# Designing a minibinder for a C40 family peptidase

The target is a C40 family peptidase from Gammaproteobacteria, possibly one domain of a larger protein. The site spans a short helix, neighbouring strands and several loops, and the binder has 67 residues.

Target sequence: MPQERNGARPDFERQGAPVSRARSDLIRVTARQIGTPYRYGGTGGKGFDCSGLVYYAHRQIGVEVPRTAAEQWRSAYALQRRHLVPGDLLFFNLDGRKTSHVGIYEGGGMFIHAPSSGKKVSRASLDNPFWRERIVGVRTFL

Starting binder: DEEARLRRAFRRFLRRYRLGIDIADVDVARLLRIVRANPGLSDRQVFLVYEAGDNDREIARFARRLR

The two are predicted to dock like this:
Amino acid sequence: MPQERNGARPDFERQGAPVSRARSDLIRVTARQIGTPYRYGGTGGKGFDCSGLVYYAHRQIGVEVPRTAAEQWRSAYALQRRHLVPGDLLFFNLDGRKTSHVGIYEGGGMFIHAPSSGKKVSRASLDNPFWRERIVGVRTFL
Amino acid sequence: DEEARLRRAFRRFLRRYRLGIDIADVDVARLLRIVRANPGLSDRQVFLVYEAGDNDREIARFARRLR
């Protein structure tokens, strides 16, 4: 029986356990980048691509992870979708490749990502069926 | 006008979902193109298409499924 919150939550968000310090720190450093431009190949100050944001954010909390989304997918610990918690990584198929996009789940059905050229780091909602239907998996390095 | 209306409606959408997108960065011309290409979508549905990713084929497929 869910005990932590009242009201609607995403079907696949796990409830219960407290978010670790590492996960809270990961989300915080990621959220500080909201508004930073998307930049193909970017991992810092001038901009990020999707996996570059993940790479940057983990490095800021002392965790080394691979640079590309495909490598991040292969090396991260796999989780079941129903066990999604804040700080987990959401991997998406946007272009027919299994791991073409990645974002950081912050809780409450929201994730943070560097979406595409011409856009900026921002939140997106799993209430948008475009994102929800294209999830290929949930993984973590933490 | 339609552009101004869409901008006002999108501002409300951005506030509701707390996406962290500055309204000044919204490409309103793209919103208009989505509306023109997809008659019958509600404002909310147009904004979902706008928020969707960067693959034109997948975006078009998504927009068609919303109708």

All structures and outcomes here come from computation, so they are plausible predictions that no measurement has confirmed. Each design makes substitutions in the parent, the best binder so far.

## Design 1

Q: What happens with arginine in place of the binder's Glu3 and phenylalanine in place of Leu48?

A: A large predicted gain, and this becomes the parent. Leu48, in the binder's third helix, rests against the target's Asn128. Phenylalanine keeps the backbone hydrogen bond there and also covers Asp127 and Pro129, while the binder's Tyr17 picks up Asp127. Position 3 has no lasting target contact, so the broader ring is the likelier cause, though it is not tested alone.

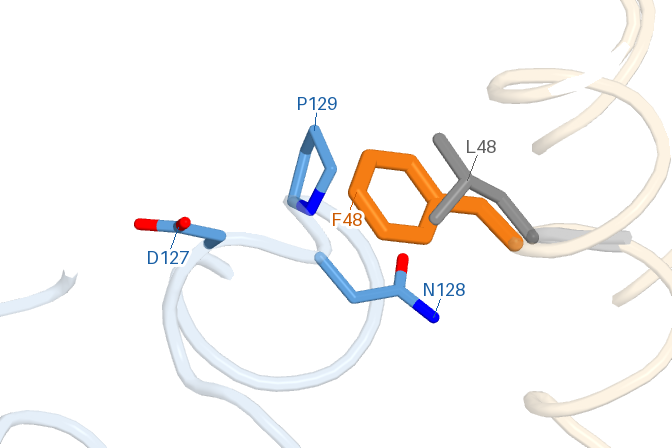
Phenylalanine (orange) in place of Leu48 (gray), with the target's Asp127, Asn128 and Pro129 (blue). Dashes in these pictures mark polar contacts in a single prediction; the discussion ignores those that don't recur across predictions.

## Design 2

Q: How does the binder fare with tyrosine in place of Leu19, alanine in place of Phe48 and glutamine in place of Glu51?

A: The modelled interaction gets much weaker, with no reliable pose. In the parent, Leu19 pairs backbones with the target's Arg123, Phe48 covers Asp127 to Pro129, and Glu51 hydrogen-bonds to Asn128. Three contact points change together, so none can be singled out.

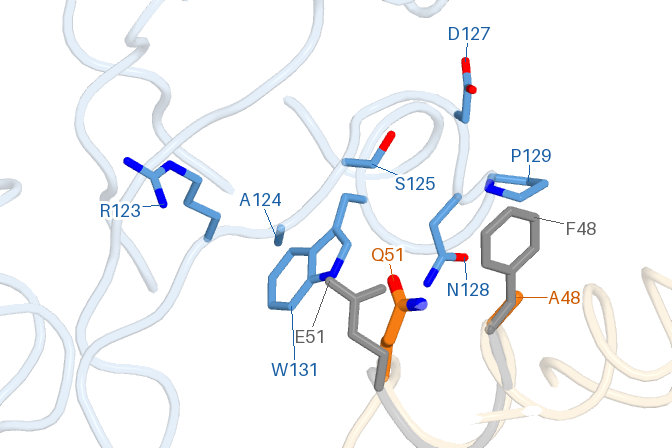
Gln51 and Ala48, overlaid on the parent's pose, near the target's Ala124, Asn128 and Pro129.

## Design 3

Q: What about histidine in place of Gly20?

A: The predicted loss is large. This loop glycine only grazes the target's Ile34, yet histidine leaves the binder without a dependable pose. The loop may need glycine's small size or its backbone freedom.

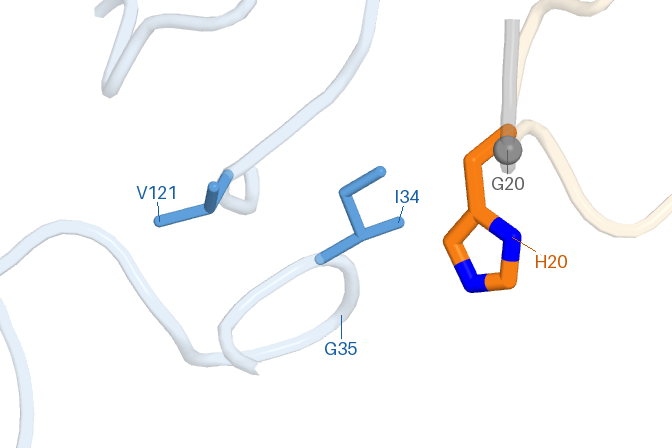
Histidine in place of Gly20, near the target's Ile34 and Val121.

## Design 4

Q: What follows from tryptophan in place of Asn55 and leucine in place of Phe62?

A: A much weaker modelled interaction. Asn55 only brushes the target, whereas tryptophan sits against its Leu94 and Phe130. But leucine, in the binder's fourth helix, gives up the hold Phe62 has on Pro129 and Phe130, which may outweigh the new packing.

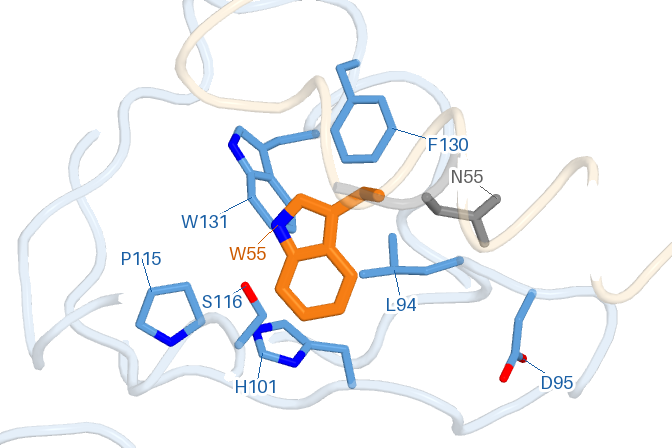
Tryptophan in place of Asn55, near the target's Leu94, Phe130 and Trp131.

## Design 5

Q: What does serine in place of Phe48 do?

A: It brings a large predicted loss. The backbone hydrogen bond to the target's Asn128 survives, but the packing across Asp127 to Pro129 goes. The binder's Tyr17 and Ile59 lose contacts too, suggesting that the ring steadies the wider interface.

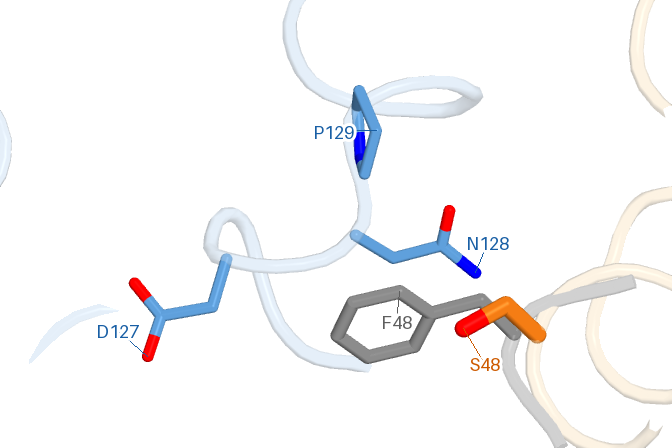
Serine in place of Phe48, beside the target's Asp127, Asn128 and Pro129.

## Design 6

Q: And serine in place of Arg44, aspartate in place of Glu58 and glutamine in place of Phe62?

A: The modelled interaction weakens sharply, and the binder's placement becomes uncertain. In the parent, Arg44 and Glu58 form salt bridges with the target's Asp127 and Arg134, while Phe62 lies on Pro129 and Phe130. Any of these substitutions could contribute.

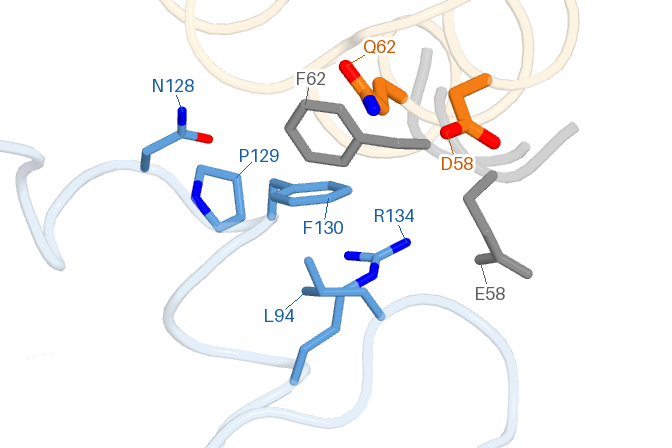
Gln62 and Asp58, with the target's Pro129, Phe130 and Arg134.

## Design 7

Q: What changes with tyrosine in place of Phe62?

A: The result is a predicted loss. Tyrosine still touches the target's Phe130 and adds hydrogen bonds to Asn128 and the Phe130 backbone. However, it leaves Pro129, and the binder's Glu58 loses its salt bridge to Arg134. Accommodating the hydroxyl seems to cost more than those bonds repay.

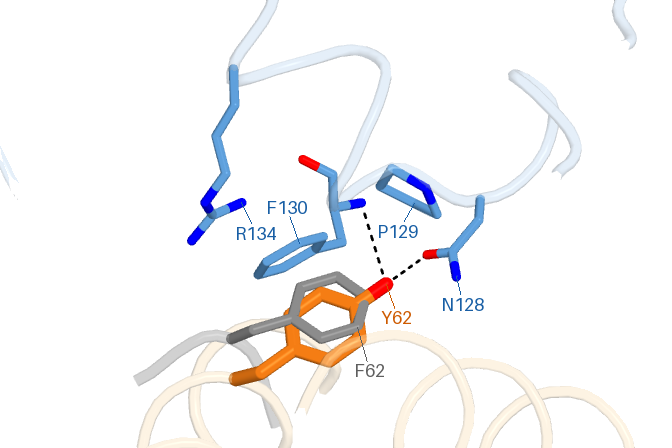
Tyrosine in place of Phe62, beside the target's Asn128, Pro129 and Phe130.

## Design 8

Q: What comes of glutamate in place of Tyr17 and isoleucine in place of Arg44?

A: A large predicted loss, with no convincing pose. Both original residues engage the target's Asp127, tyrosine through packing and a hydrogen bond, arginine through a salt bridge. Removing a positive charge and adding a negative one near that aspartate is probably unfavourable.

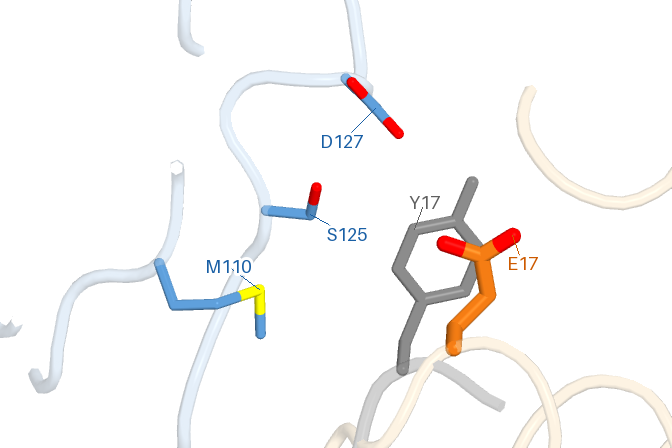
Glutamate in place of Tyr17, overlaid on the parent's pose, near the target's Ser125 and Asp127.

## Design 9

Q: How about valine in place of Ile21, tyrosine in place of Phe47 and tryptophan in place of Asn55?

A: The modelled interaction gets stronger, and all three carry forward into the new parent. Trp55 nestles against the target's Leu94, Pro115, Phe130 and Trp131, this time with the binder's Phe62 intact. Val21 has less contact with Ser122 than isoleucine does, and position 47 stays off the target. The pose shifts, drawing the binder's Tyr17 away from Asp127 and Glu51 against Trp131. Tryptophan's hydrophobic packing is a plausible cause, but this design cannot isolate it.

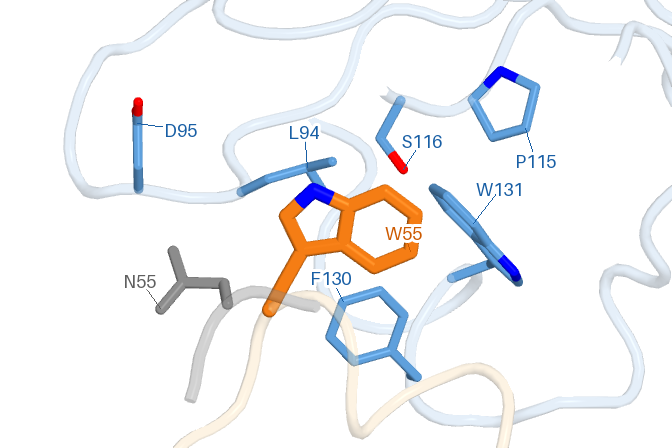
Tryptophan in place of Asn55, among the target's Leu94, Pro115, Phe130 and Trp131.

## Design 10

Q: What is the effect of glutamine in place of Phe48 and glutamate in place of Arg57?

A: The modelled interaction is far weaker. Glutamine keeps contact with the target's Asn128, but neither it nor the binder's Arg44 now packs against Asp127. Position 57 makes no stable contact either way, so the missing ring is the main suspect, as with serine.

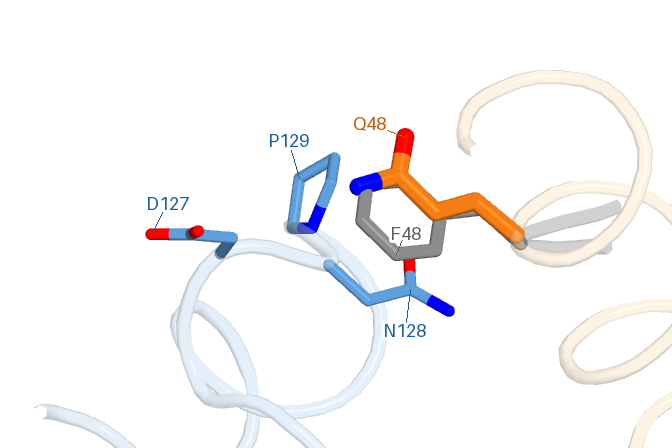
Glutamine in place of Phe48, beside the target's Asp127, Asn128 and Pro129.

## Design 11

Q: What happens with glutamate in place of Gly20?

A: A large predicted loss follows. Glycine skims the target's Ile34, Val121 and Ser122, and glutamate leaves no trustworthy pose. Since histidine behaves alike, crowding or backbone shape is a likelier reason than charge.

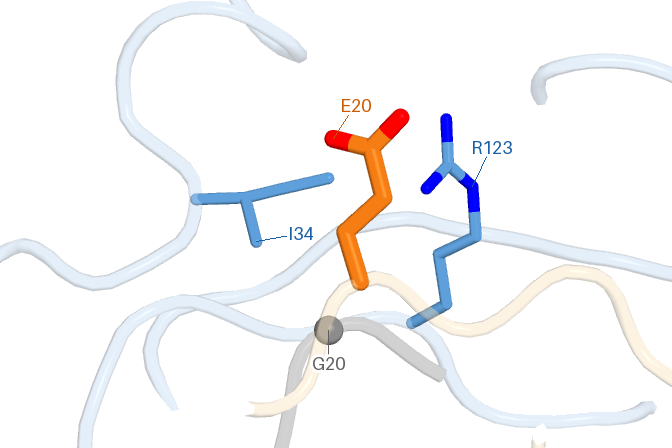
Glutamate in place of Gly20, near the target's Ile34 and Arg123.

## Design 12

Q: What does aspartate in place of Glu58 do alone?

A: It gives a predicted gain and becomes the parent. In the current pose, neither side chain at this loop position touches the target consistently, so the contacts do not explain the result.

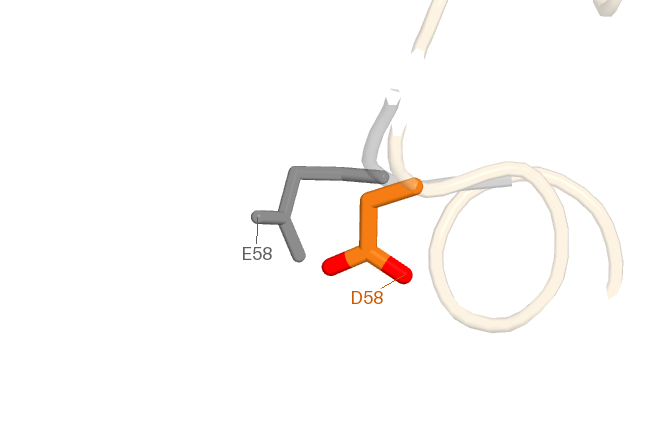
Aspartate in place of Glu58, with no target residue near enough to draw.

## Design 13

Q: What about arginine in place of Glu51 and tyrosine in place of Arg65?

A: The modelled interaction gets much weaker, and no clear pose emerges. Glu51 hydrogen-bonds to the target's Asn128 and Trp131, a role that the longer, positive arginine probably cannot fill. Tyrosine also removes the charge that pairs with the target's Glu133, so either substitution could be responsible.

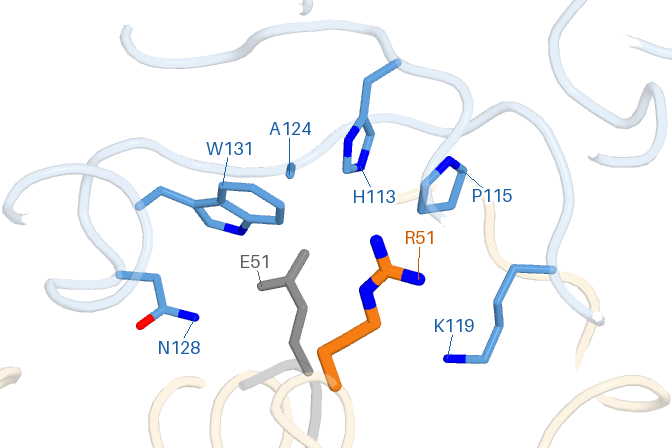
Arginine in place of Glu51, overlaid on the parent's pose, near the target's Lys119, Asn128 and Trp131.

## Design 14

Q: How do proline in place of Gly20, glutamate in place of Asp54 and alanine in place of Leu66 fare?

A: They produce a large predicted loss and an unreliable pose. Proline constrains the loop, glutamate lengthens the partner of the target's Lys119, and alanine trims a side chain resting on Pro129. Earlier results at position 20 suggest that proline alone might account for it.

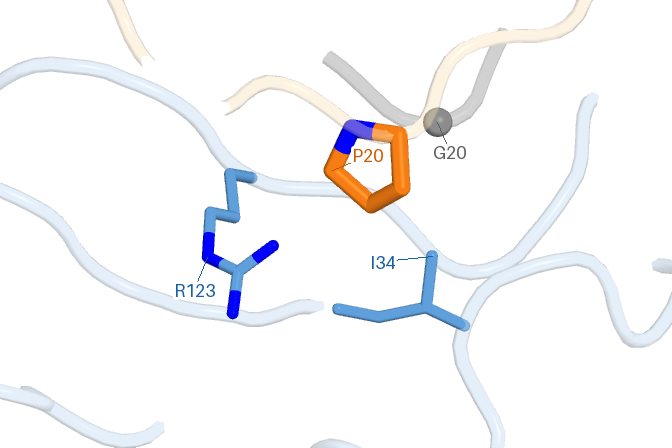
Proline in place of Gly20, near the target's Ile34 and Arg123.

## Design 15

Q: What does asparagine in place of Trp55 do?

A: The modelled interaction gets weaker. Asparagine reaches the target's Phe130 but not Leu94, Pro115 or Trp131, and the binder's Glu51 no longer packs against Trp131. This single reversal shows that tryptophan itself contributes, probably by covering that hydrophobic patch.

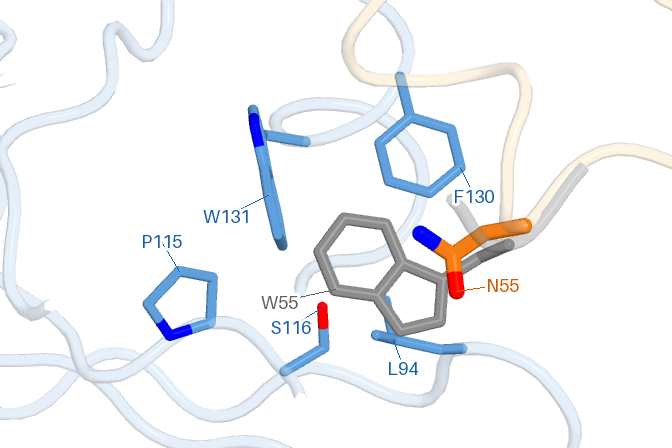
Asparagine in place of Trp55, near the target's Leu94, Pro115, Phe130 and Trp131.

## Design 16

Q: What follows from glutamine in place of Tyr17, asparagine in place of Glu51 and glutamate in place of Asp54?

A: The predicted loss is large, with no settled pose. The parent's Tyr17 only grazes the target's Met110, but Glu51 bonds to Asn128 and Trp131, and Asp54 pairs with Lys119. Changing side-chain lengths may misalign these polar contacts, though the effects cannot be separated.

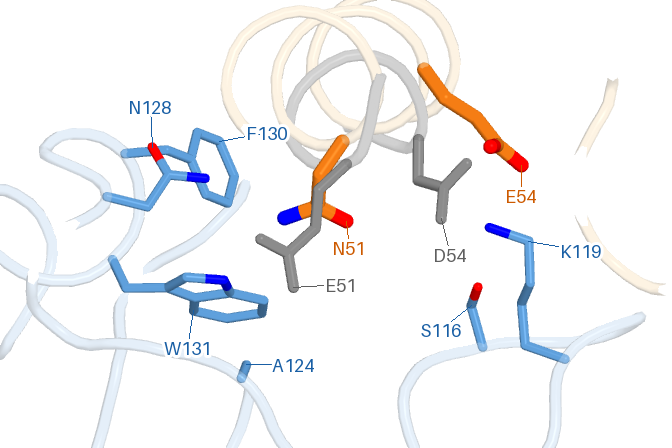
Asn51 and Glu54, overlaid on the parent's pose, near the target's Lys119, Asn128 and Trp131.

## What this target wants

Design 12 is the best overall, a large predicted gain over the start, with a confidently modelled interface. It carries Arg3, Val21, Tyr47, Phe48, Trp55 and Asp58.

Final binder: DERARLRRAFRRFLRRYRLGVDIADVDVARLLRIVRANPGLSDRQVYFVYEAGDWDRDIARFARRLR

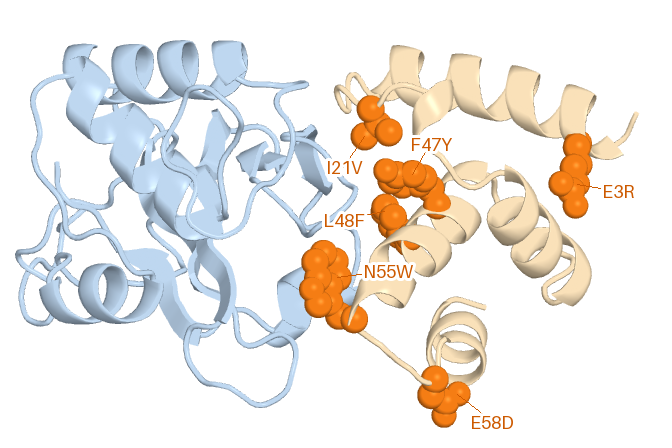
The final complex, with the target pale blue, the binder pale orange and side chains that differ from the start as orange spheres.

The predictions favor three aromatic binder residues: Phe48 across the target's Asp127 to Pro129, Trp55 against Leu94, Pro115, Phe130 and Trp131, and Phe62 on Pro129 and Phe130. Beside them, the binder's Leu19 pairs backbones with Arg123, and glycine is preferred at position 20.

Polar contacts surround this core. The binder's Glu51 hydrogen-bonds to Asn128 and Trp131, while its Arg44, Asp54 and Arg65 pair with the target's Asp127, Lys119 and Glu133. Keeping them looks prudent, although each is only ever changed alongside other residues.

The predictions argue against replacing Gly20, putting smaller polar side chains at 48 or 55, and adding a hydroxyl to Phe62.